Shaping a nanobody against ribosomal protein uS4

The surface this nanobody covers is mostly loop, with a short acidic stretch of helix running into a hydrophobic strip of valine, proline and phenylalanine. It belongs to uS4, a protein of the small ribosomal subunit of Methylobacillus flagellatus.

Target sequence: MSRFTGPRLKVMRALGIDLPGLSRKTIEARPTPPGQHGAKNTRRKKSDFGVKLQEKQKLRFNYGLSEKQLRRLMVDARKGKSPTGETLLQLLERRLDNVVFRAGFAPTIAAARQLVTHRHVMLNGKSVNIPSIRVRVGDEISLKASSTKLPIVVETLANPPLTRPEWISWAEQSQQAKVAHLPAAEDVPFPVDVQQVVEYYANRL

Starting nanobody: QLQLVESGGGLVQAGGSMRLSCAASRNTDNFAMGWHRQAPGKQRELVAKIVRTRTDYADSVKGRFTISRDNTKNTVYLQMNSLKVEDTAVYYCAARGFASTKVYWGQGTQVTVSS

Residues are numbered sequentially along each chain, not by an antibody scheme, and all edits are in the nanobody's binding loops, CDR1 to CDR3. Every structure and change in binding described here comes from computation, not measurement.

Q: The binder's Asn27, in CDR1, rests against target Thr163. What does Asn27Tyr do?

A: It is predicted to weaken binding, so the starting design stays. The complex cannot be modelled reliably, leaving no contacts to explain the loss, though the ring may be too bulky here.

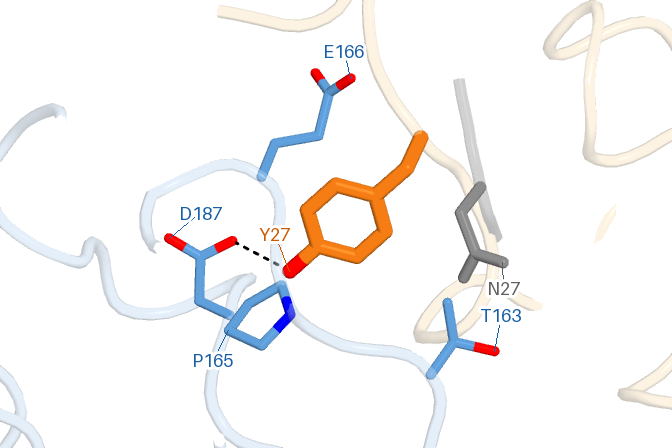
Asn27Tyr, with the old side chain in gray, the new one in orange, and target Thr163, Pro165, Glu166 and Asp187 in blue. Each close-up shows one of several predicted models, with close polar atoms joined by dashes; a bond that most other predictions lack is treated as absent in the text.

Q: Asp29 in CDR1 hydrogen-bonds to target Thr163, while Thr101 in CDR3 has no lasting contact. How does Asp29Ala + Thr101Glu fare?

A: The pair is predicted to be tolerated, without gain, and is not kept. Ala29 touches target Thr163 without the hydrogen bond, Glu101 lies near the like-charged target Asp193, and the binder's Asn30 and Phe98 lose contacts. Why these apparent costs matter so little is unclear.

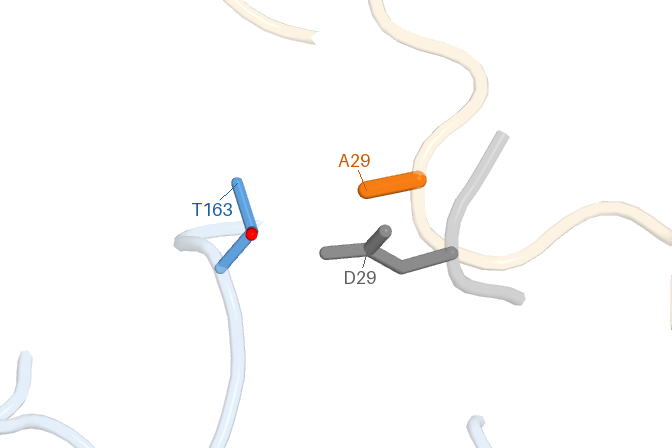
Asp29Ala beside target Thr163.

Q: Asn30 in CDR1 hydrogen-bonds to the backbone of target Asp187 and touches Pro189. What happens with Asn30Tyr?

A: This edit is expected to enhance affinity, giving the best design so far. Tyr30 lies against target Leu162 and Pro189 and hydrogen-bonds to the Thr163 backbone. The ring probably helps by bridging nonpolar groups on two target loops.

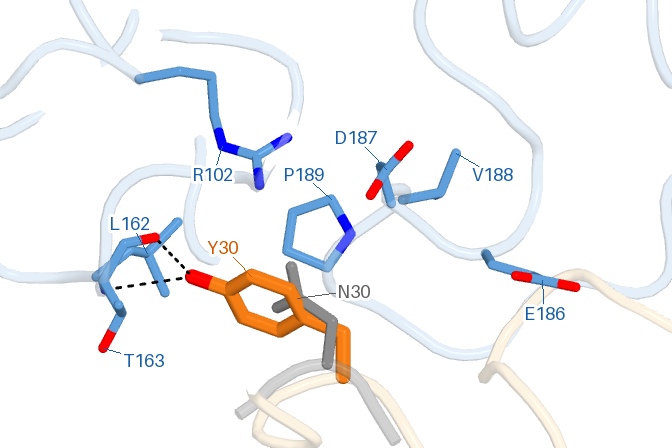
Asn30Tyr among target Leu162, Thr163, Asp187 and Pro189.

Q: The binder's Asp29 and Tyr30 both hydrogen-bond to target Thr163. What comes of enlarging them with Asp29Gln + Tyr30Trp?

A: The edits are predicted to destabilize the complex and are dropped. Gln29 still bonds to target Thr163, and Trp30 spreads across target Arg102, Thr163, Pro165 and Asp187 to Pro189. It gives up tyrosine's backbone bond and the contact with target Leu162, which may matter, but neither edit is tested alone.

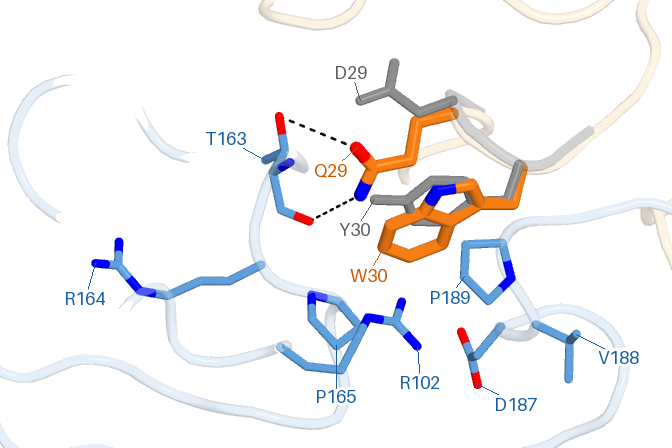
Asp29Gln + Tyr30Trp with target Arg102, Thr163, Pro165 and Pro189.

Q: Arg52 in CDR2 hydrogen-bonds to the backbone of target Pro189, and Phe98 in CDR3 covers target Pro189, Phe190 and Pro191. What about Arg52Phe + Phe98Trp?

A: Predicted binding weakens sharply, and no dependable structure emerges. Phenylalanine cannot make arginine's side-chain hydrogen bond, and tryptophan may crowd the hydrophobic strip. Either could be responsible, and neither is kept.

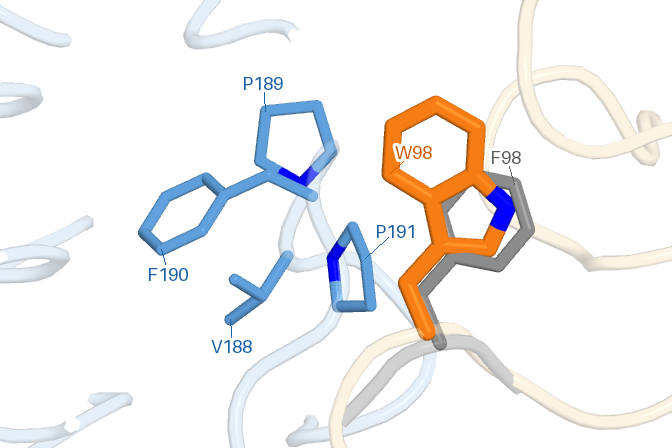
Phe98Trp beside target Val188, Pro189, Phe190 and Pro191.

Q: In CDR1, Asp29 bonds to target Thr163 and Tyr30 spans target Leu162 and Pro189. How does Asp29Ser + Tyr30Arg compare?

A: It is predicted to be very damaging and is discarded. The binder's placement is uncertain, but the edits make CDR1 more positive near target Arg102, so repulsion is plausible.

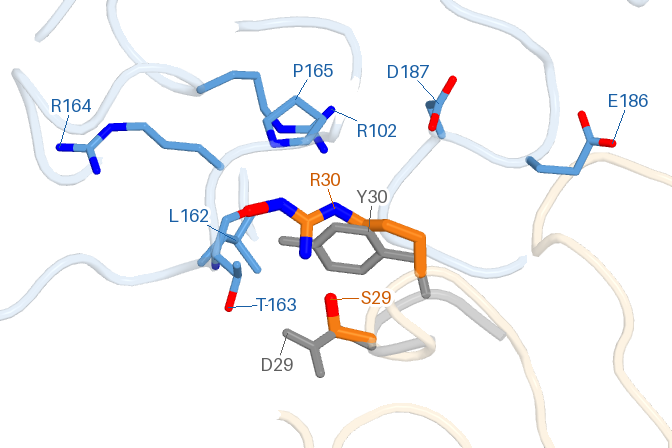
Asp29Ser + Tyr30Arg with target Arg102, Leu162, Thr163 and Asp187.

Q: The binder's Tyr30 and Arg52 bond to the target backbone at Thr163 and Pro189, respectively. What does Tyr30Asn + Arg52Asn do?

A: The pair is expected to reduce affinity, so Tyr30 and Arg52 remain. Asn30 recovers its original contacts, while Asn52 finds no regular partner. Undoing the earlier tyrosine gain probably contributes, and the shorter side chain at 52 may add to the loss.

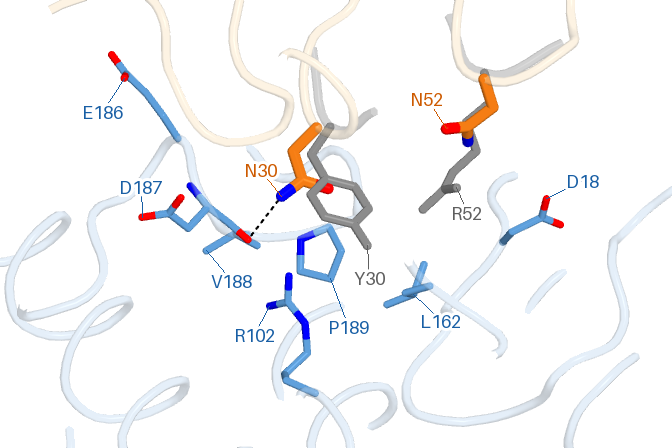
Tyr30Asn + Arg52Asn with target Asp18, Leu162, Asp187 and Pro189.

Q: Ser100 in CDR3 only grazes target Glu186, while the binder's Tyr30 bridges target Leu162 and Pro189. What follows from Tyr30Ser + Ser100Val?

A: Expected affinity is about the same, and the edits are not adopted. Ser30 bonds to the backbone of target Glu186, Val100 meets target Ala185 and Glu186, and the binder's Asn27 gains a hydrogen bond to target Thr163. Together these may offset the missing ring.

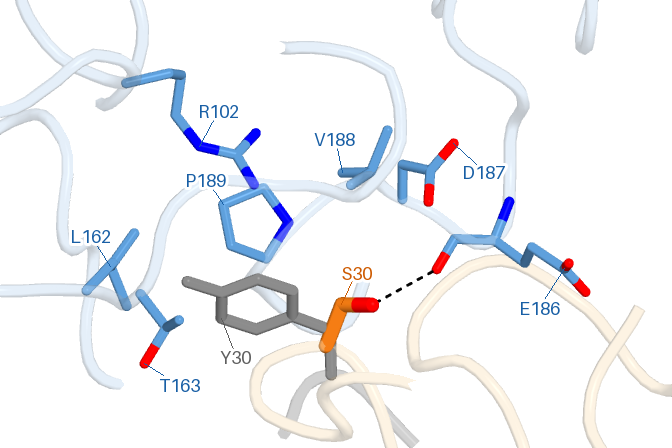
Tyr30Ser among target Leu162, Thr163, Glu186 and Asp187.

Q: Ala99 in CDR3 sits against target Val188. What is the effect of Ala99Ile?

A: A large drop in affinity is predicted, and alanine stays. There is no trustworthy model of this complex, but a likely explanation is that the space fits a methyl group and cannot take a larger side chain, even a hydrophobic one.

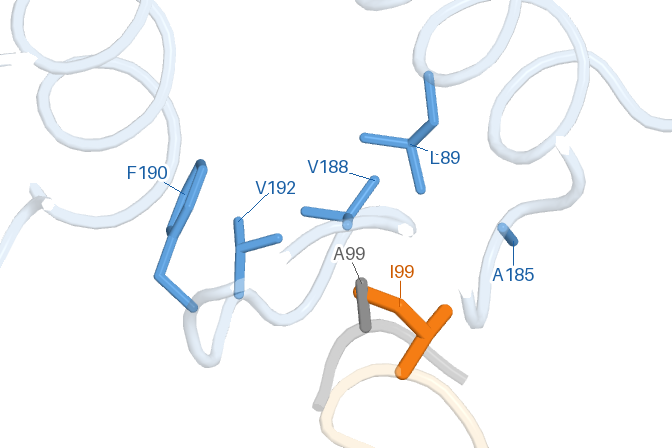
Ala99Ile with target Leu89, Ala185, Val188, Phe190 and Val192.

Q: The binder's Ser100 lies just within reach of target Glu186. How does Ser100Leu fare?

A: It is predicted to weaken binding and is set aside. Leu100 contacts target Ala185 and Glu186, but the binder's Tyr104 stops resting on that glutamate. Leucine may be displacing a useful neighbour.

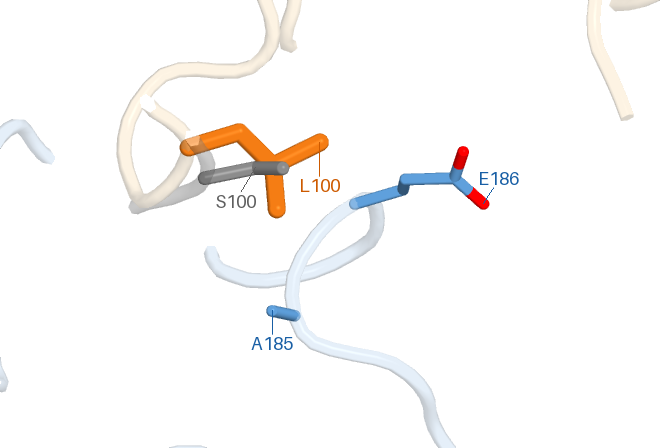
Ser100Leu beside target Ala185 and Glu186.

Q: The binder's Asp29 bonds to target Thr163, and its Phe98 lies along target Pro189 to Pro191. What does Asp29Asn + Phe98Val change?

A: The pair is predicted to be tolerated, leaving the best design so far unchanged. Asn29 keeps the hydrogen bond, and Val98 still reaches target Phe190 and Pro191. This suggests that neither the charge at 29 nor the ring at 98 is essential.

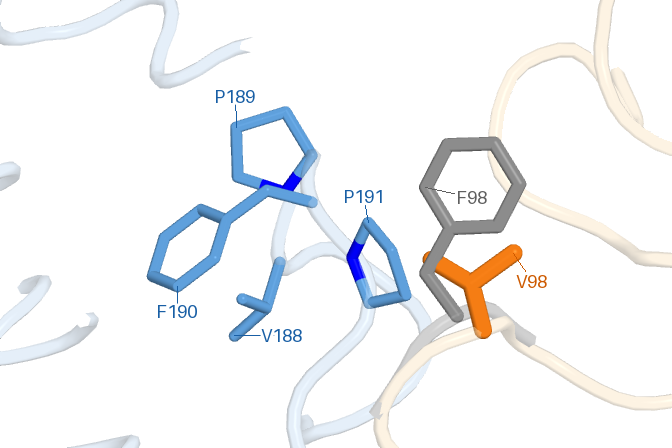
Phe98Val beside target Val188, Pro189, Phe190 and Pro191.

Q: The binder's Tyr30 touches target Leu162 and Pro189, and its Ala99 touches target Val188. What happens with Tyr30Met + Ala99Met?

A: This design is predicted to destabilize the complex severely and is dropped. No clear binding arrangement is found. The result fits a size limit at 99, although losing the tyrosine could also contribute.

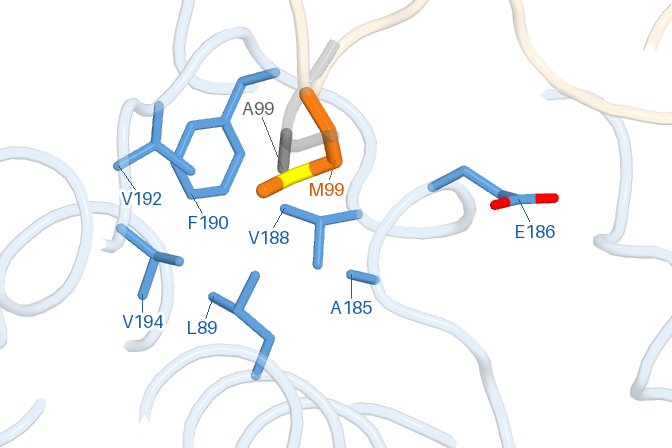
Ala99Met with target Leu89, Val188, Phe190 and Val192.

Q: Besides its nonpolar contacts, the binder's Tyr30 bonds to the backbone of target Thr163. What does Tyr30Lys do by itself?

A: It is expected to reduce affinity greatly, so tyrosine stays. Without a reliable structure the cause is uncertain, but the echo of the Arg30 design suggests that positive charge is unwelcome near target Arg102.

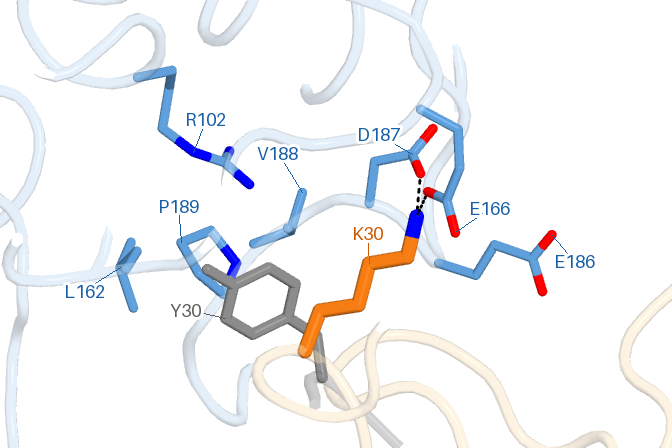
Tyr30Lys among target Arg102, Leu162, Asp187 and Pro189.

Q: The binder's Asn27 now only brushes target Thr163 and Glu166, and its Arg52 bonds to the backbone of target Pro189. How about Asn27Phe + Arg52Tyr?

A: The combination is predicted to be damaging and is not kept. Tyr52 preserves the backbone bond, but Phe27 hardly reaches the target, and the binder's Arg26 loses its contact with target Glu166 and its salt bridge to Asp187. Since Asn27Tyr also fares poorly, the ring at 27 is the likelier cause.

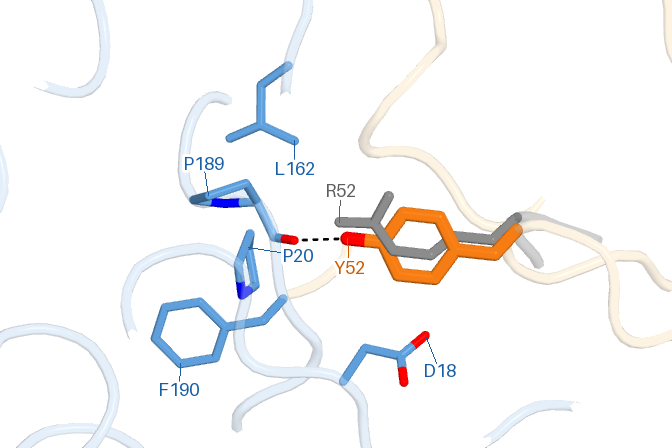
Arg52Tyr with target Asp18, Pro20, Leu162, Pro189 and Phe190.

Q: The binder's Tyr30 and Arg52 both engage target Pro189. What is the result of Tyr30His + Arg52Ser?

A: Predicted binding holds roughly level, and the edits are not carried forward. His30 stays against target Pro189, while Ser52 only skims target Glu28. New contacts from the binder's Ser100 to target Ala185 and Glu186 may compensate, though they do not fully explain the result.

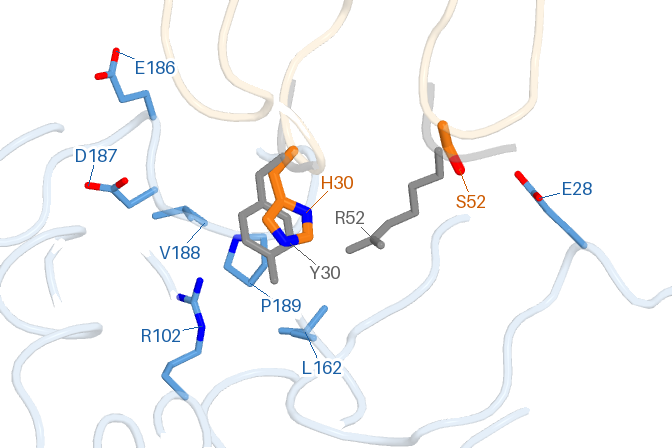
Tyr30His + Arg52Ser with target Glu28, Leu162, Glu186 and Pro189.

Q: The binder's Arg52 bonds to the backbone of target Pro189, at the start of the stretch its Phe98 covers. What does Arg52Gln + Phe98Leu do?

A: The pair is predicted to strengthen binding and joins Tyr30 in the best design so far. Gln52 bonds to the backbone of target Asp18 and touches Pro191. Leu98 rests on target Phe190 and Pro191 and makes a backbone-to-backbone hydrogen bond with Val192. A smaller hydrophobic side chain may let CDR3 settle closer, but the credit cannot be divided between the edits.

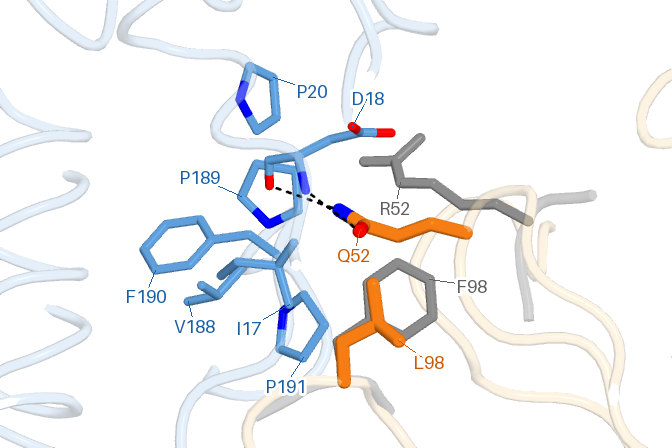
Arg52Gln + Phe98Leu with target Asp18, Pro189, Phe190 and Pro191.

Q: The binder's Tyr30 now contacts target Leu162, Thr163 and Asp187 to Pro189, while its Gln52 reaches target Asp18 and Pro191. How does Tyr30Asn + Gln52Tyr fare?

A: It is predicted to be advantageous, and both edits are kept. Asn30 touches only target Pro189, while Tyr52 lies against target Leu162 and bonds to the Pro189 backbone. The binder's Leu98 loses its bond to target Val192. Tyr52 may take over Tyr30's job of covering target Leu162, which would explain why the earlier ring can now be spared.

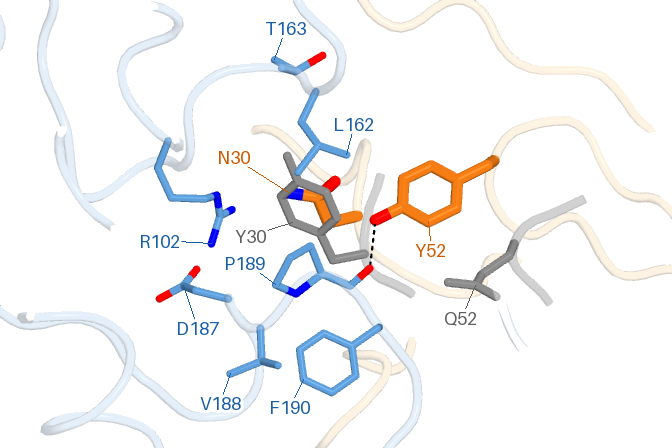
Tyr30Asn + Gln52Tyr with target Leu162, Thr163, Asp187 and Pro189.

This last design is the best overall, with a confidently modelled interface and far stronger predicted binding than the start. Because position 30 is asparagine again, the net change is just Arg52Tyr + Phe98Leu.

Final nanobody: QLQLVESGGGLVQAGGSMRLSCAASRNTDNFAMGWHRQAPGKQRELVAKIVYTRTDYADSVKGRFTISRDNTKNTVYLQMNSLKVEDTAVYYCAARGLASTKVYWGQGTQVTVSS

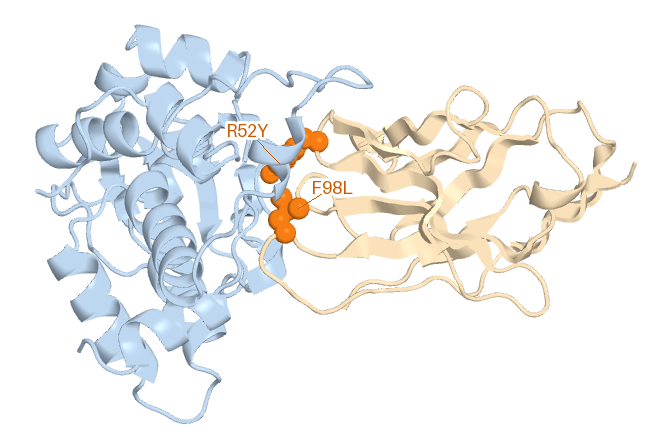
The final complex, with the target in pale blue, the binder in pale orange and the side chains that differ from the start as orange spheres.

The predictions favor a binder that meets the target's hydrophobic strip with modest side chains: leucine at 98 against target Phe190 and Pro191, and alanine at 99 against target Val188. They also favor a tyrosine that covers target Leu162 while hydrogen-bonding to nearby backbone, either from position 30 or, in the best design, from 52 with asparagine at 30.

Polar contacts surround this core. The binder's Arg26 forms salt bridges with target Glu186 and Asp187, its Arg54 pairs with target Asp18, and its Tyr104 bonds to target Glu186, although no edit tests these three. Position 29 bonds to target Thr163 but appears not to need a charge.

The predictions argue against larger side chains at binder position 99, positive charge at 30, aromatic rings at 27 and leucine at 100, as well as the combination of Phe52 and Trp98. On this surface, where a side chain fits seems to matter more than how much it touches.